The target was the bacterial YbaK/prolyl-tRNA synthetase associated region.

Target sequence: MNDIYKILKDLGISFKEYNHPAVFTVEEALLHKGEIDGAKIKNLFLRNKKGDKHFLFITDAFKDIDLKKLSEVTGERKLGFASLERLQKYLKLTPGSVSPLGIINDVSKEVTILLDKELLYNNDKLNFHPNINTSTIQISKDDFYKFLRWAGNEVKEIEI

Starting minibinder: MELFEDDDEFMRFMYRASMYGLTEEEEDVLFDIYEDHSFKGKPFTKEQKDFLRRLKRKLRRLKV

Backbone model:
Amino acid sequence: MNDIYKILKDLGISFKEYNHPAVFTVEEALLHKGEIDGAKIKNLFLRNKKGDKHFLFITDAFKDIDLKKLSEVTGERKLGFASLERLQKYLKLTPGSVSPLGIINDVSKEVTILLDKELLYNNDKLNFHPNINTSTIQISKDDFYKFLRWAGNEVKEIEI
Amino acid sequence: MELFEDDDEFMRFMYRASMYGLTEEEEDVLFDIYEDHSFKGKPFTKEQKDFLRRLKRKLRRLKV
Repeated sequence: MNDIYKILKDLGISFKEYNHPAVFTVEEALLHKGEIDGAKIKNLFLRNKKGDKHFLFITDAFKDIDLKKLSEVTGERKLGFASLERLQKYLKLTPGSVSPLGIINDVSKEVTILLDKELLYNNDKLNFHPNINTSTIQISKDDFYKFLRWAGNEVKEIEI
Repeated sequence: MELFEDDDEFMRFMYRASMYGLTEEEEDVLFDIYEDHSFKGKPFTKEQKDFLRRLKRKLRRLKV
């Protein structure tokens, strides 16, 4: 079940929706040419070395991944990618889900959100897939903060 | 160098691996390889290269 549209509606969050081919280079071209403004976000599901802490790192889709730097700025001993099995266990994503926005399913609030300050400083609008890769939805920065407050997980804003 | 052109390619591979089917055992092994290579600066051992090649082959099959 994909509840992202219902959640946005219930929170009173307005959004624009763009339909496009399921080809990342087309999405990149639309963003580069200004046909879709704002930043596209991605979520990286991470764990510490021990495997008892989990994190959702929210950043720009086009930003290069630097887990060593992220480990340093968060003070976690060594962050690495968590497996799909862990993603299913902690965020309750079903097989076949196309969106890694699993934080909405973390009812126990066990996952800490790591929020890239640069993403939000540089952009007033954020774009992400709503569980289908032929659609991109856009919401404002302020509404993205509203969504995160509703989610209720611990949020650490980081500079990376 | 034969496995990955640079650290960015290795990081992208690790991201794909995490999204497409690591078991917990594979995840732990890959995490240890990542620690040795990226945090400690060690080159991949022969055993680590063999593991990474098998994992690349597995991921190729899963993307069909």

All structures and changes in binding described here were predicted by computation, not observed in experiments.

Changing the binder's tyrosine 15 to phenylalanine had an essentially neutral influence on predicted binding. In helix 1, the ring still lay against the target's Leu44 and Phe81, though no longer Ile65. The hydroxyl seemed dispensable, and the starting design remained the running best.

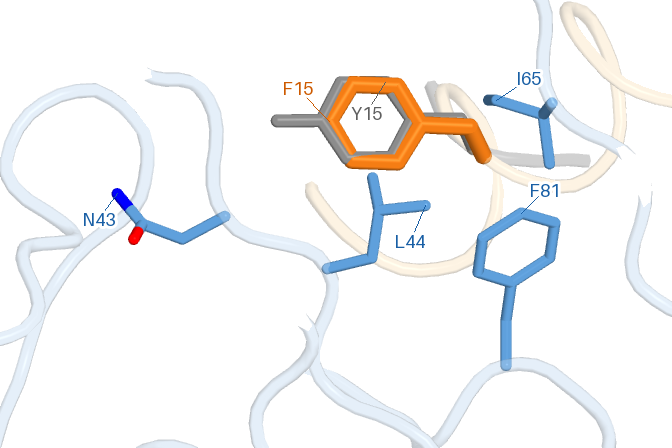
Tyrosine 15 (gray) to phenylalanine (orange), with target residues Asn43, Leu44, Ile65 and Phe81 in blue. Only one of the repeated predictions is pictured each time, with dashes for its possible hydrogen bonds; the discussion ignores those that don't recur across predictions.

When methionine 11 to isoleucine, methionine 14 to asparagine and glutamate 35 to lysine were combined, binding was expected to be far poorer. No reliable complex emerged. The methionines had covered the target's Ile65, Leu67 and Phe81, while Glu35, in helix 2, had paired with its Lys49 and Lys78, so lost packing and charge repulsion were both plausible causes.

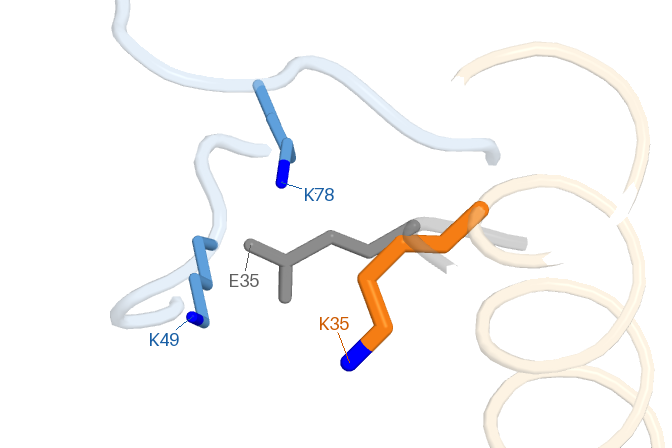
Glutamate 35 to lysine, with the target's Lys49 and Lys78.

Relative to the running best, tyrosine 34 to glutamine was predicted to bind better. This helix 2 position gave up packing against the target's Leu67 but kept its hydrogen bond to the Leu79 backbone, suggesting that the bond mattered more than the ring. Gln34 was carried forward.

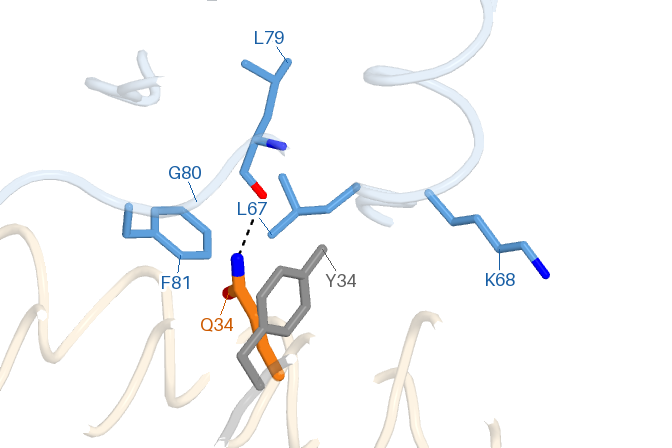
Tyrosine 34 to glutamine, near the target's Leu67, Leu79 and Phe81.

Serine 18 to leucine, in helix 1, disfavored modelled binding. Leucine kept the contact with the target's Phe81, reached Ser83 and made a backbone hydrogen bond with Leu84. However, the binder's Tyr15, Tyr20 and Leu22 each lost packing, as though the extra bulk had displaced them.

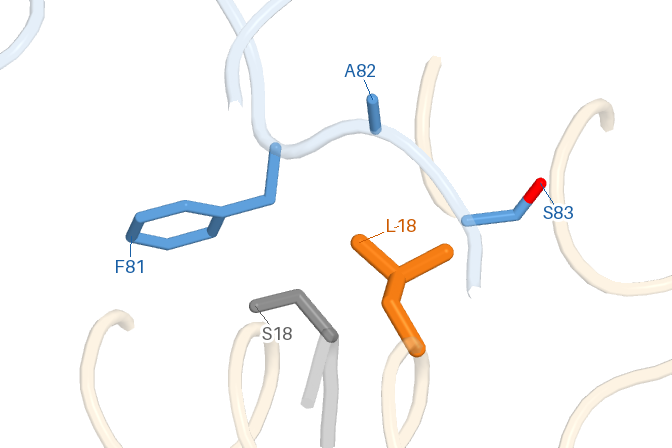
Serine 18 to leucine, beside the target's Phe81, Ala82 and Ser83.

With tyrosine 15 changed to isoleucine, binding was predicted to be better. Isoleucine let go of the target's Lys42 and the Asn43 backbone but held Leu44, Ile65 and Phe81, and the binder's Met11 now reached Phe81 too. A compact, branched side chain apparently suited this hydrophobic patch better than either ring, and it was kept.

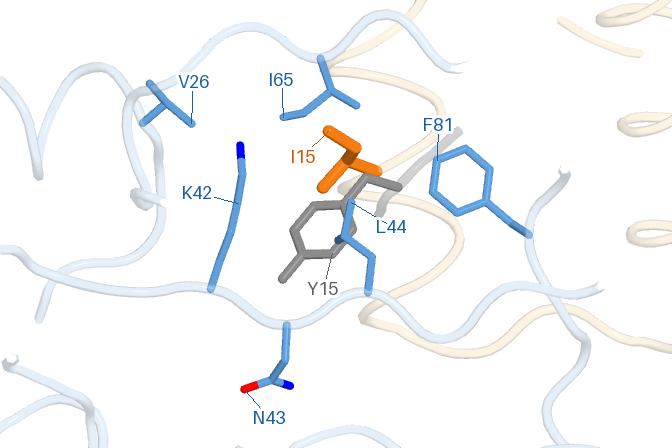
Tyrosine 15 to isoleucine, among the target's Lys42, Leu44, Ile65 and Phe81.

Against that running best, methionine 11 to aspartate was computed to bind far worse. Packing against the target's Ile65, Leu67 and Phe81 disappeared, and the carboxylate sat near its Asp66, presumably adding repulsion to the loss of hydrophobic contact.

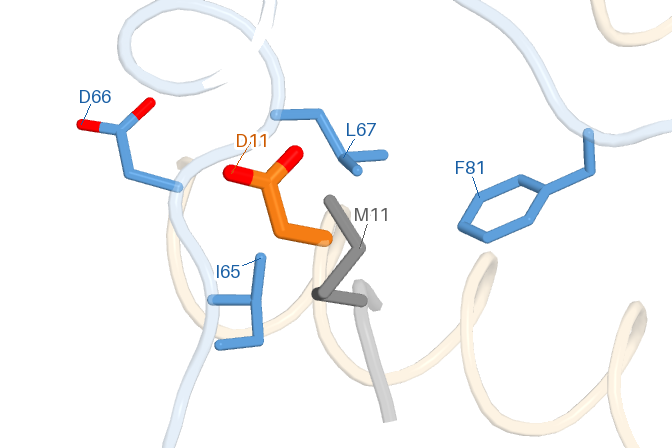
Methionine 11 to aspartate, with the target's Ile65, Asp66, Leu67 and Phe81.

Serine 18 to leucine together with serine 38 to isoleucine disfavored predicted binding. Position 38, in helix 2, only grazed the target's Lys68 either way. Leu18 again reached the target's Ser83 and Leu84, but the binder's Arg12 lost its salt bridge to Asp64, and its Ile15 came away from Ile65.

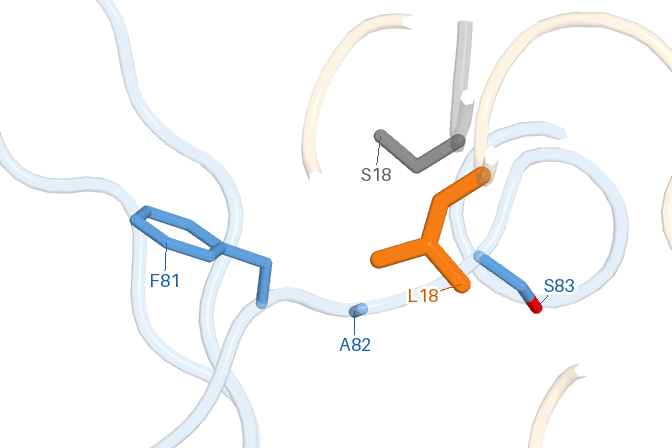
Serine 18 to leucine by the target's Phe81 and Ser83, with the old binder laid onto the new pose.

When arginine 12 to glutamate, phenylalanine 31 to leucine and glutamate 35 to glutamine were made together, expected binding was much poorer. Position 12, in helix 1, traded its salt bridge with the target's Asp64 for one with Lys42. In helix 2, Leu31 only brushed the loops that the ring had packed against, and Gln35 could not form salt bridges with the target's Lys49 and Lys78. The cost could not be assigned to any one substitution.

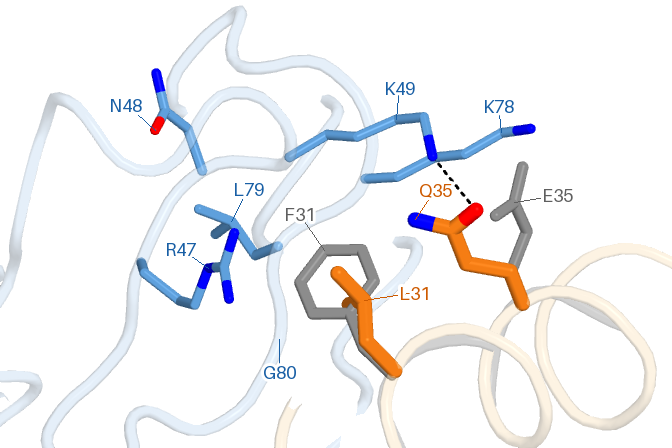
Phenylalanine 31 to leucine and glutamate 35 to glutamine, with the target's Arg47, Lys49, Lys78 and Gly80.

Compared with the running best, phenylalanine 31 to glutamine alone was predicted to bind far worse. The ring had lain against the target's Arg47 to Lys49 and Lys78 to Gly80. Glutamine offered only a hydrogen bond to the Lys78 backbone, and the binder's Gln34 lost its bond to Leu79. The site seemed to need a broad aromatic face.

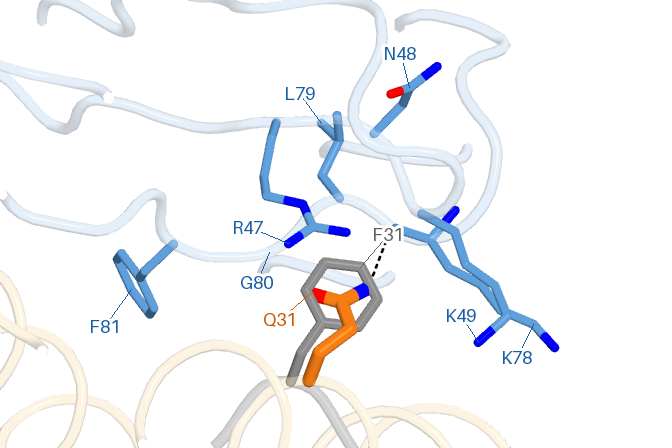
Phenylalanine 31 to glutamine, with target residues Arg47 to Lys49 and Lys78 to Phe81.

Pairing serine 18 to leucine with lysine 40 to aspartate worked against modelled binding. Asp40, in helix 2, formed a salt bridge with the target's Lys78, and Leu18 made its familiar contacts. Meanwhile, the binder's Glu27 and Phe31 lost packing against the target's Arg47 and Lys78, respectively, which may have outweighed the gains.

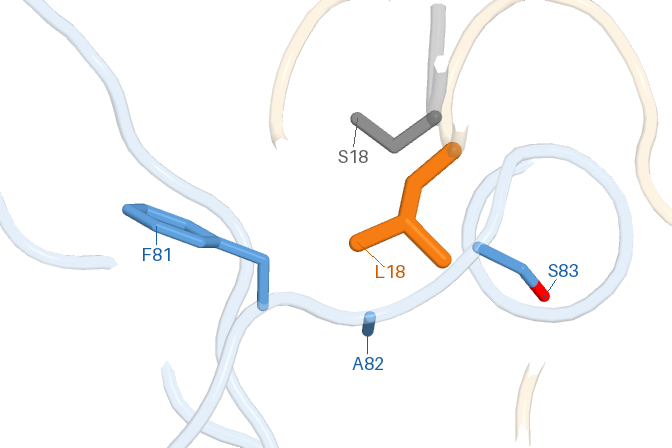
Serine 18 to leucine near the target's Phe81, Ala82 and Ser83, with the old binder superposed on the new pose.

With methionine 11 to glutamate, leucine 22 to phenylalanine and glutamine 34 to arginine, binding was expected to be poorer. Phe22, in a binder loop, added packing against the target's Phe81. But Glu11 scarcely reached the target's Ile65 and Leu67, and Arg34 exchanged the Leu79 hydrogen bond for contact with Leu67. An acid again looked ill suited to position 11, although it was not isolated here.

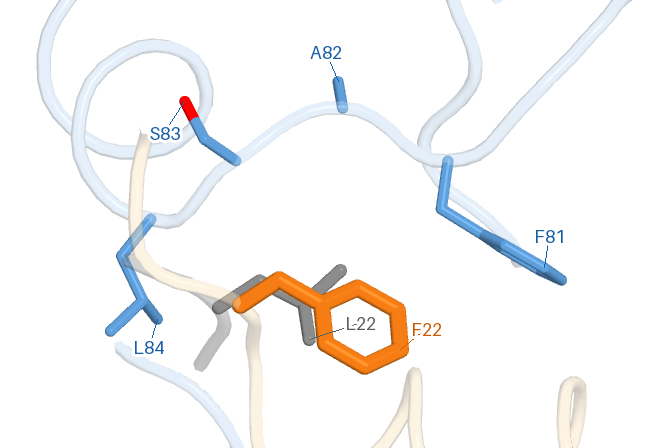
Leucine 22 to phenylalanine, with target residues Phe81 to Leu84.

Relative to the running best, the variant with leucine 3 to glycine and lysine 40 to aspartate was predicted to bind better, and both were retained. Loop position 3 had no lasting contact with the target, and position 40 only skimmed its Lys78 before and after, so the contacts did not explain the gain. A more complementary charge near that lysine may have helped.

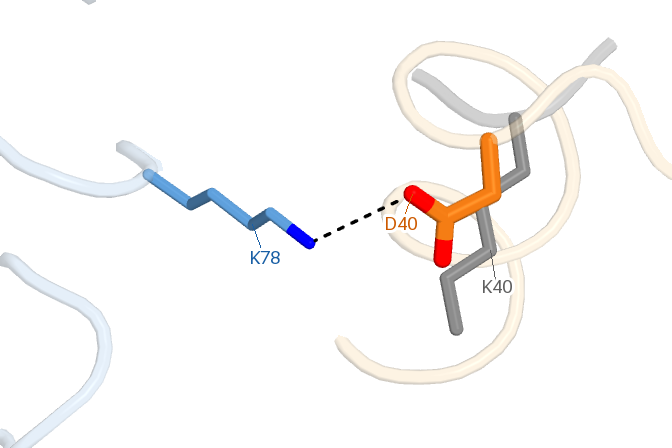
Lysine 40 to aspartate, with the target's Lys78.

Serine 18 to leucine combined with glutamate 27 to aspartate strongly disfavored predicted binding, and the binder could not be placed with confidence. Glu27, in helix 2, had bridged the target's Arg47 and Arg86 and hydrogen bonded to the Ser83 backbone. A shorter acid perhaps could not span those partners, compounding the cost of Leu18.

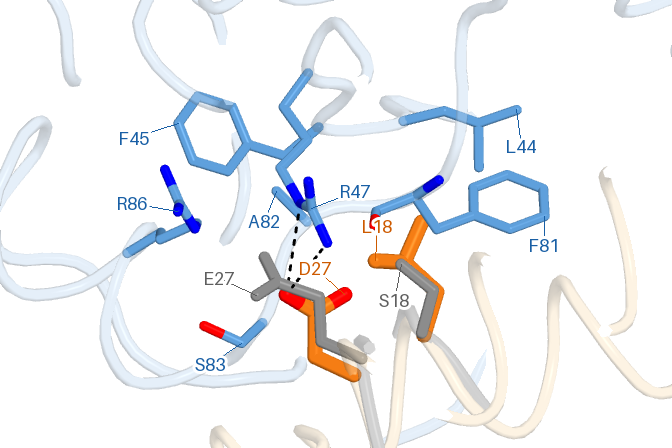
Glutamate 27 to aspartate and serine 18 to leucine, with the target's Arg47, Phe81, Ser83 and Arg86.

When glutamate 2 to aspartate, serine 18 to alanine and phenylalanine 31 to tyrosine were made, computed binding was better. Loop position 2 stayed clear of the interface, and Ala18 still rested on the target's Phe81. Tyr31 kept aromatic packing against the target's Arg47, Lys49 and Gly80 while hydrogen bonding to the Lys78 backbone. That was a plausible source of the gain, though never tested alone, and all three substitutions went forward.

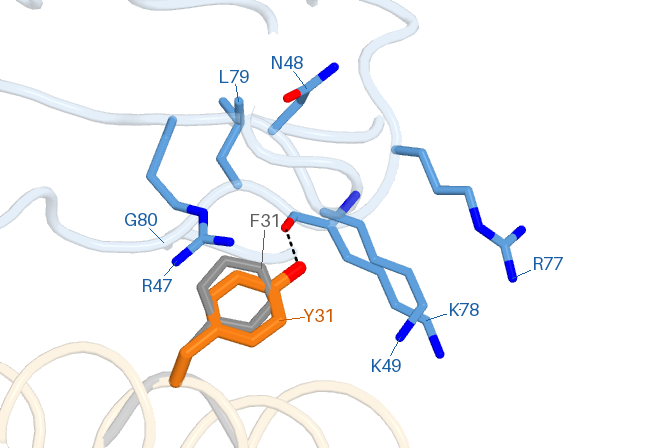
Phenylalanine 31 to tyrosine, among the target's Arg47, Lys49, Lys78 and Gly80.

Against this running best, alanine 18 to leucine with phenylalanine 39 to histidine was expected to bind much worse. Phe39, in helix 2, had covered the target's Lys68, Ser71 and Lys78; histidine kept Lys78 but left the others for Leu67 and Leu79. Leu18 again reached the target's Ser83, while the binder's Met11, Arg12 and Ile15 all lost contacts, suggesting that helix 1 had shifted.

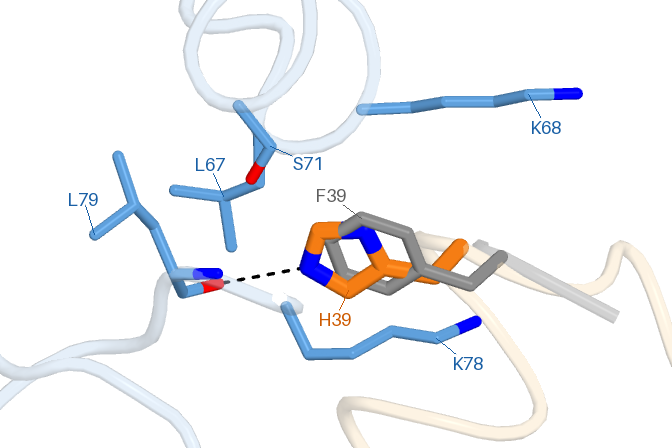
Phenylalanine 39 to histidine, with the target's Leu67, Lys68, Ser71, Lys78 and Leu79.

Glutamate 27 to aspartate alongside phenylalanine 39 to histidine disfavored modelled binding. Asp27 kept the salt bridge to the target's Arg47 but lost Arg86, Ala82 and Ser83, consistent with its shorter reach. His39 again hydrogen bonded to the target's Leu79 backbone, apparently without making up for the losses.

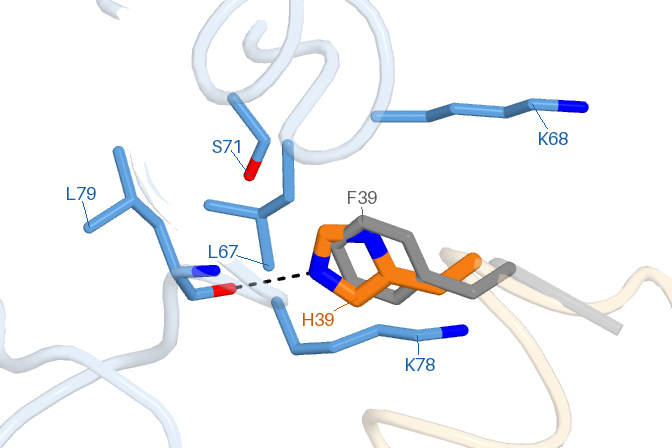
Phenylalanine 39 to histidine, near the target's Leu67, Lys78 and Leu79.

With only phenylalanine 39 changed to lysine, binding was predicted to be far poorer. Lysine found no stable partner, and a salt bridge that the binder's Asp40 had by then formed with the target's Lys78 was lost. The ring had probably been using the hydrocarbon stems of the target's Lys68 and Lys78, where another positive charge would be unwelcome.

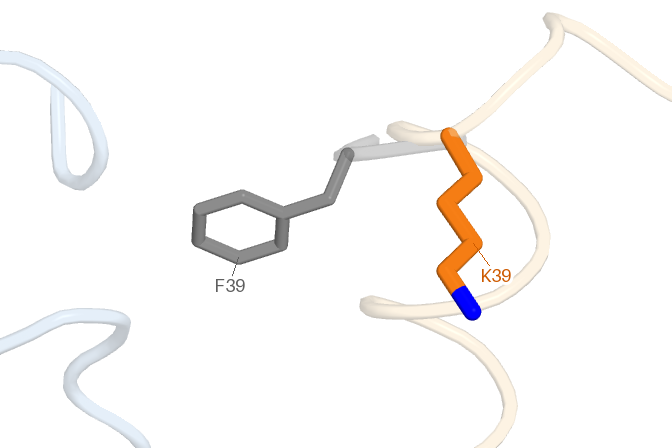
Phenylalanine 39 to lysine, with the old binder laid onto the new pose and no target residue close enough to draw.

Relative to the running best, combining alanine 18 to leucine, glutamate 27 to aspartate and phenylalanine 39 to histidine gave far worse predicted binding. Asp27 lost the salt bridges to the target's Arg47 and Arg86, His39 left the target's Lys68 and Ser71, and Leu18 gained nothing beyond Phe81. New hydrogen bonds from Tyr31 to the target backbone did not appear to compensate.

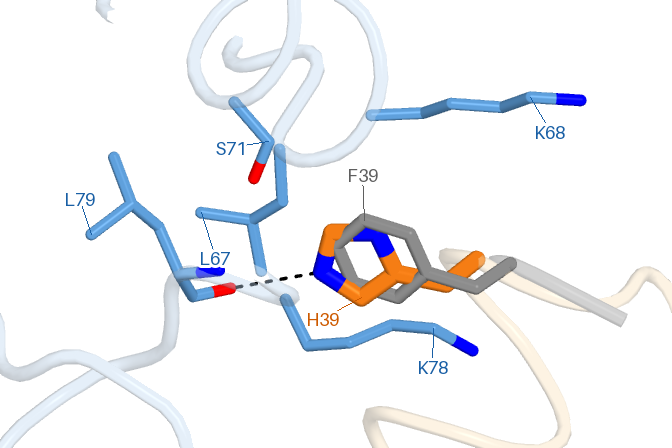
Phenylalanine 39 to histidine, beside the target's Leu67, Lys68, Ser71 and Lys78.

The best design overall carried Asp2, Gly3, Ile15, Ala18, Tyr31, Gln34 and Asp40, and was predicted to bind far better than the start, with a confidently modelled interface.

Final sequence: MDGFEDDDEFMRFMIRAAMYGLTEEEEDVLYDIQEDHSFDGKPFTKEQKDFLRRLKRKLRRLKV

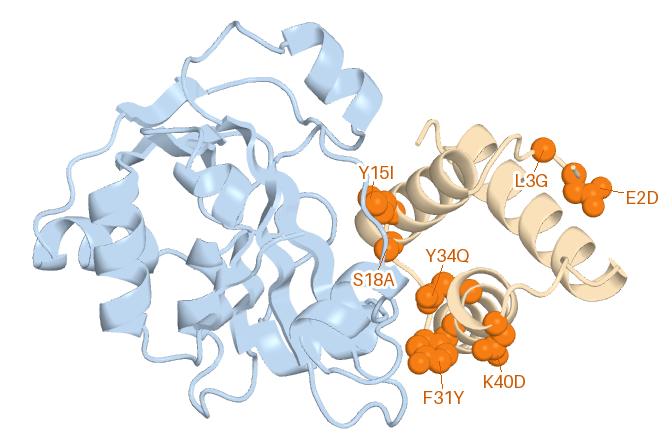
The whole final complex, with the target pale blue, the binder pale orange and side chains that differ from the start as orange spheres.

On binder helix 1, the predictions favored a hydrophobic face of Met11, Met14 and Ile15 over the target's Leu44, Ile65, Leu67 and Phe81, with Arg12 paired to the target's Asp64. They disfavored an acid at position 11 and preferred a small residue at 18, where every leucine variant fared worse, even when it gained contacts.

On helix 2, they favored aromatic rings at positions 31 and 39, and glutamine at 34 to hydrogen bond with the target's Leu79 backbone. Acids matched the basic surface around these, with the long Glu27 reaching the target's Arg47 and Arg86, Glu35 its Lys49 and Lys78, and Asp40 its Lys78, although these positions were only ever changed in combination. The changes to avoid, by these predictions, were removing the ring at 31, putting lysine at 39 and, less certainly, using histidine there, shortening Glu27 or taking the negative charge from Glu35.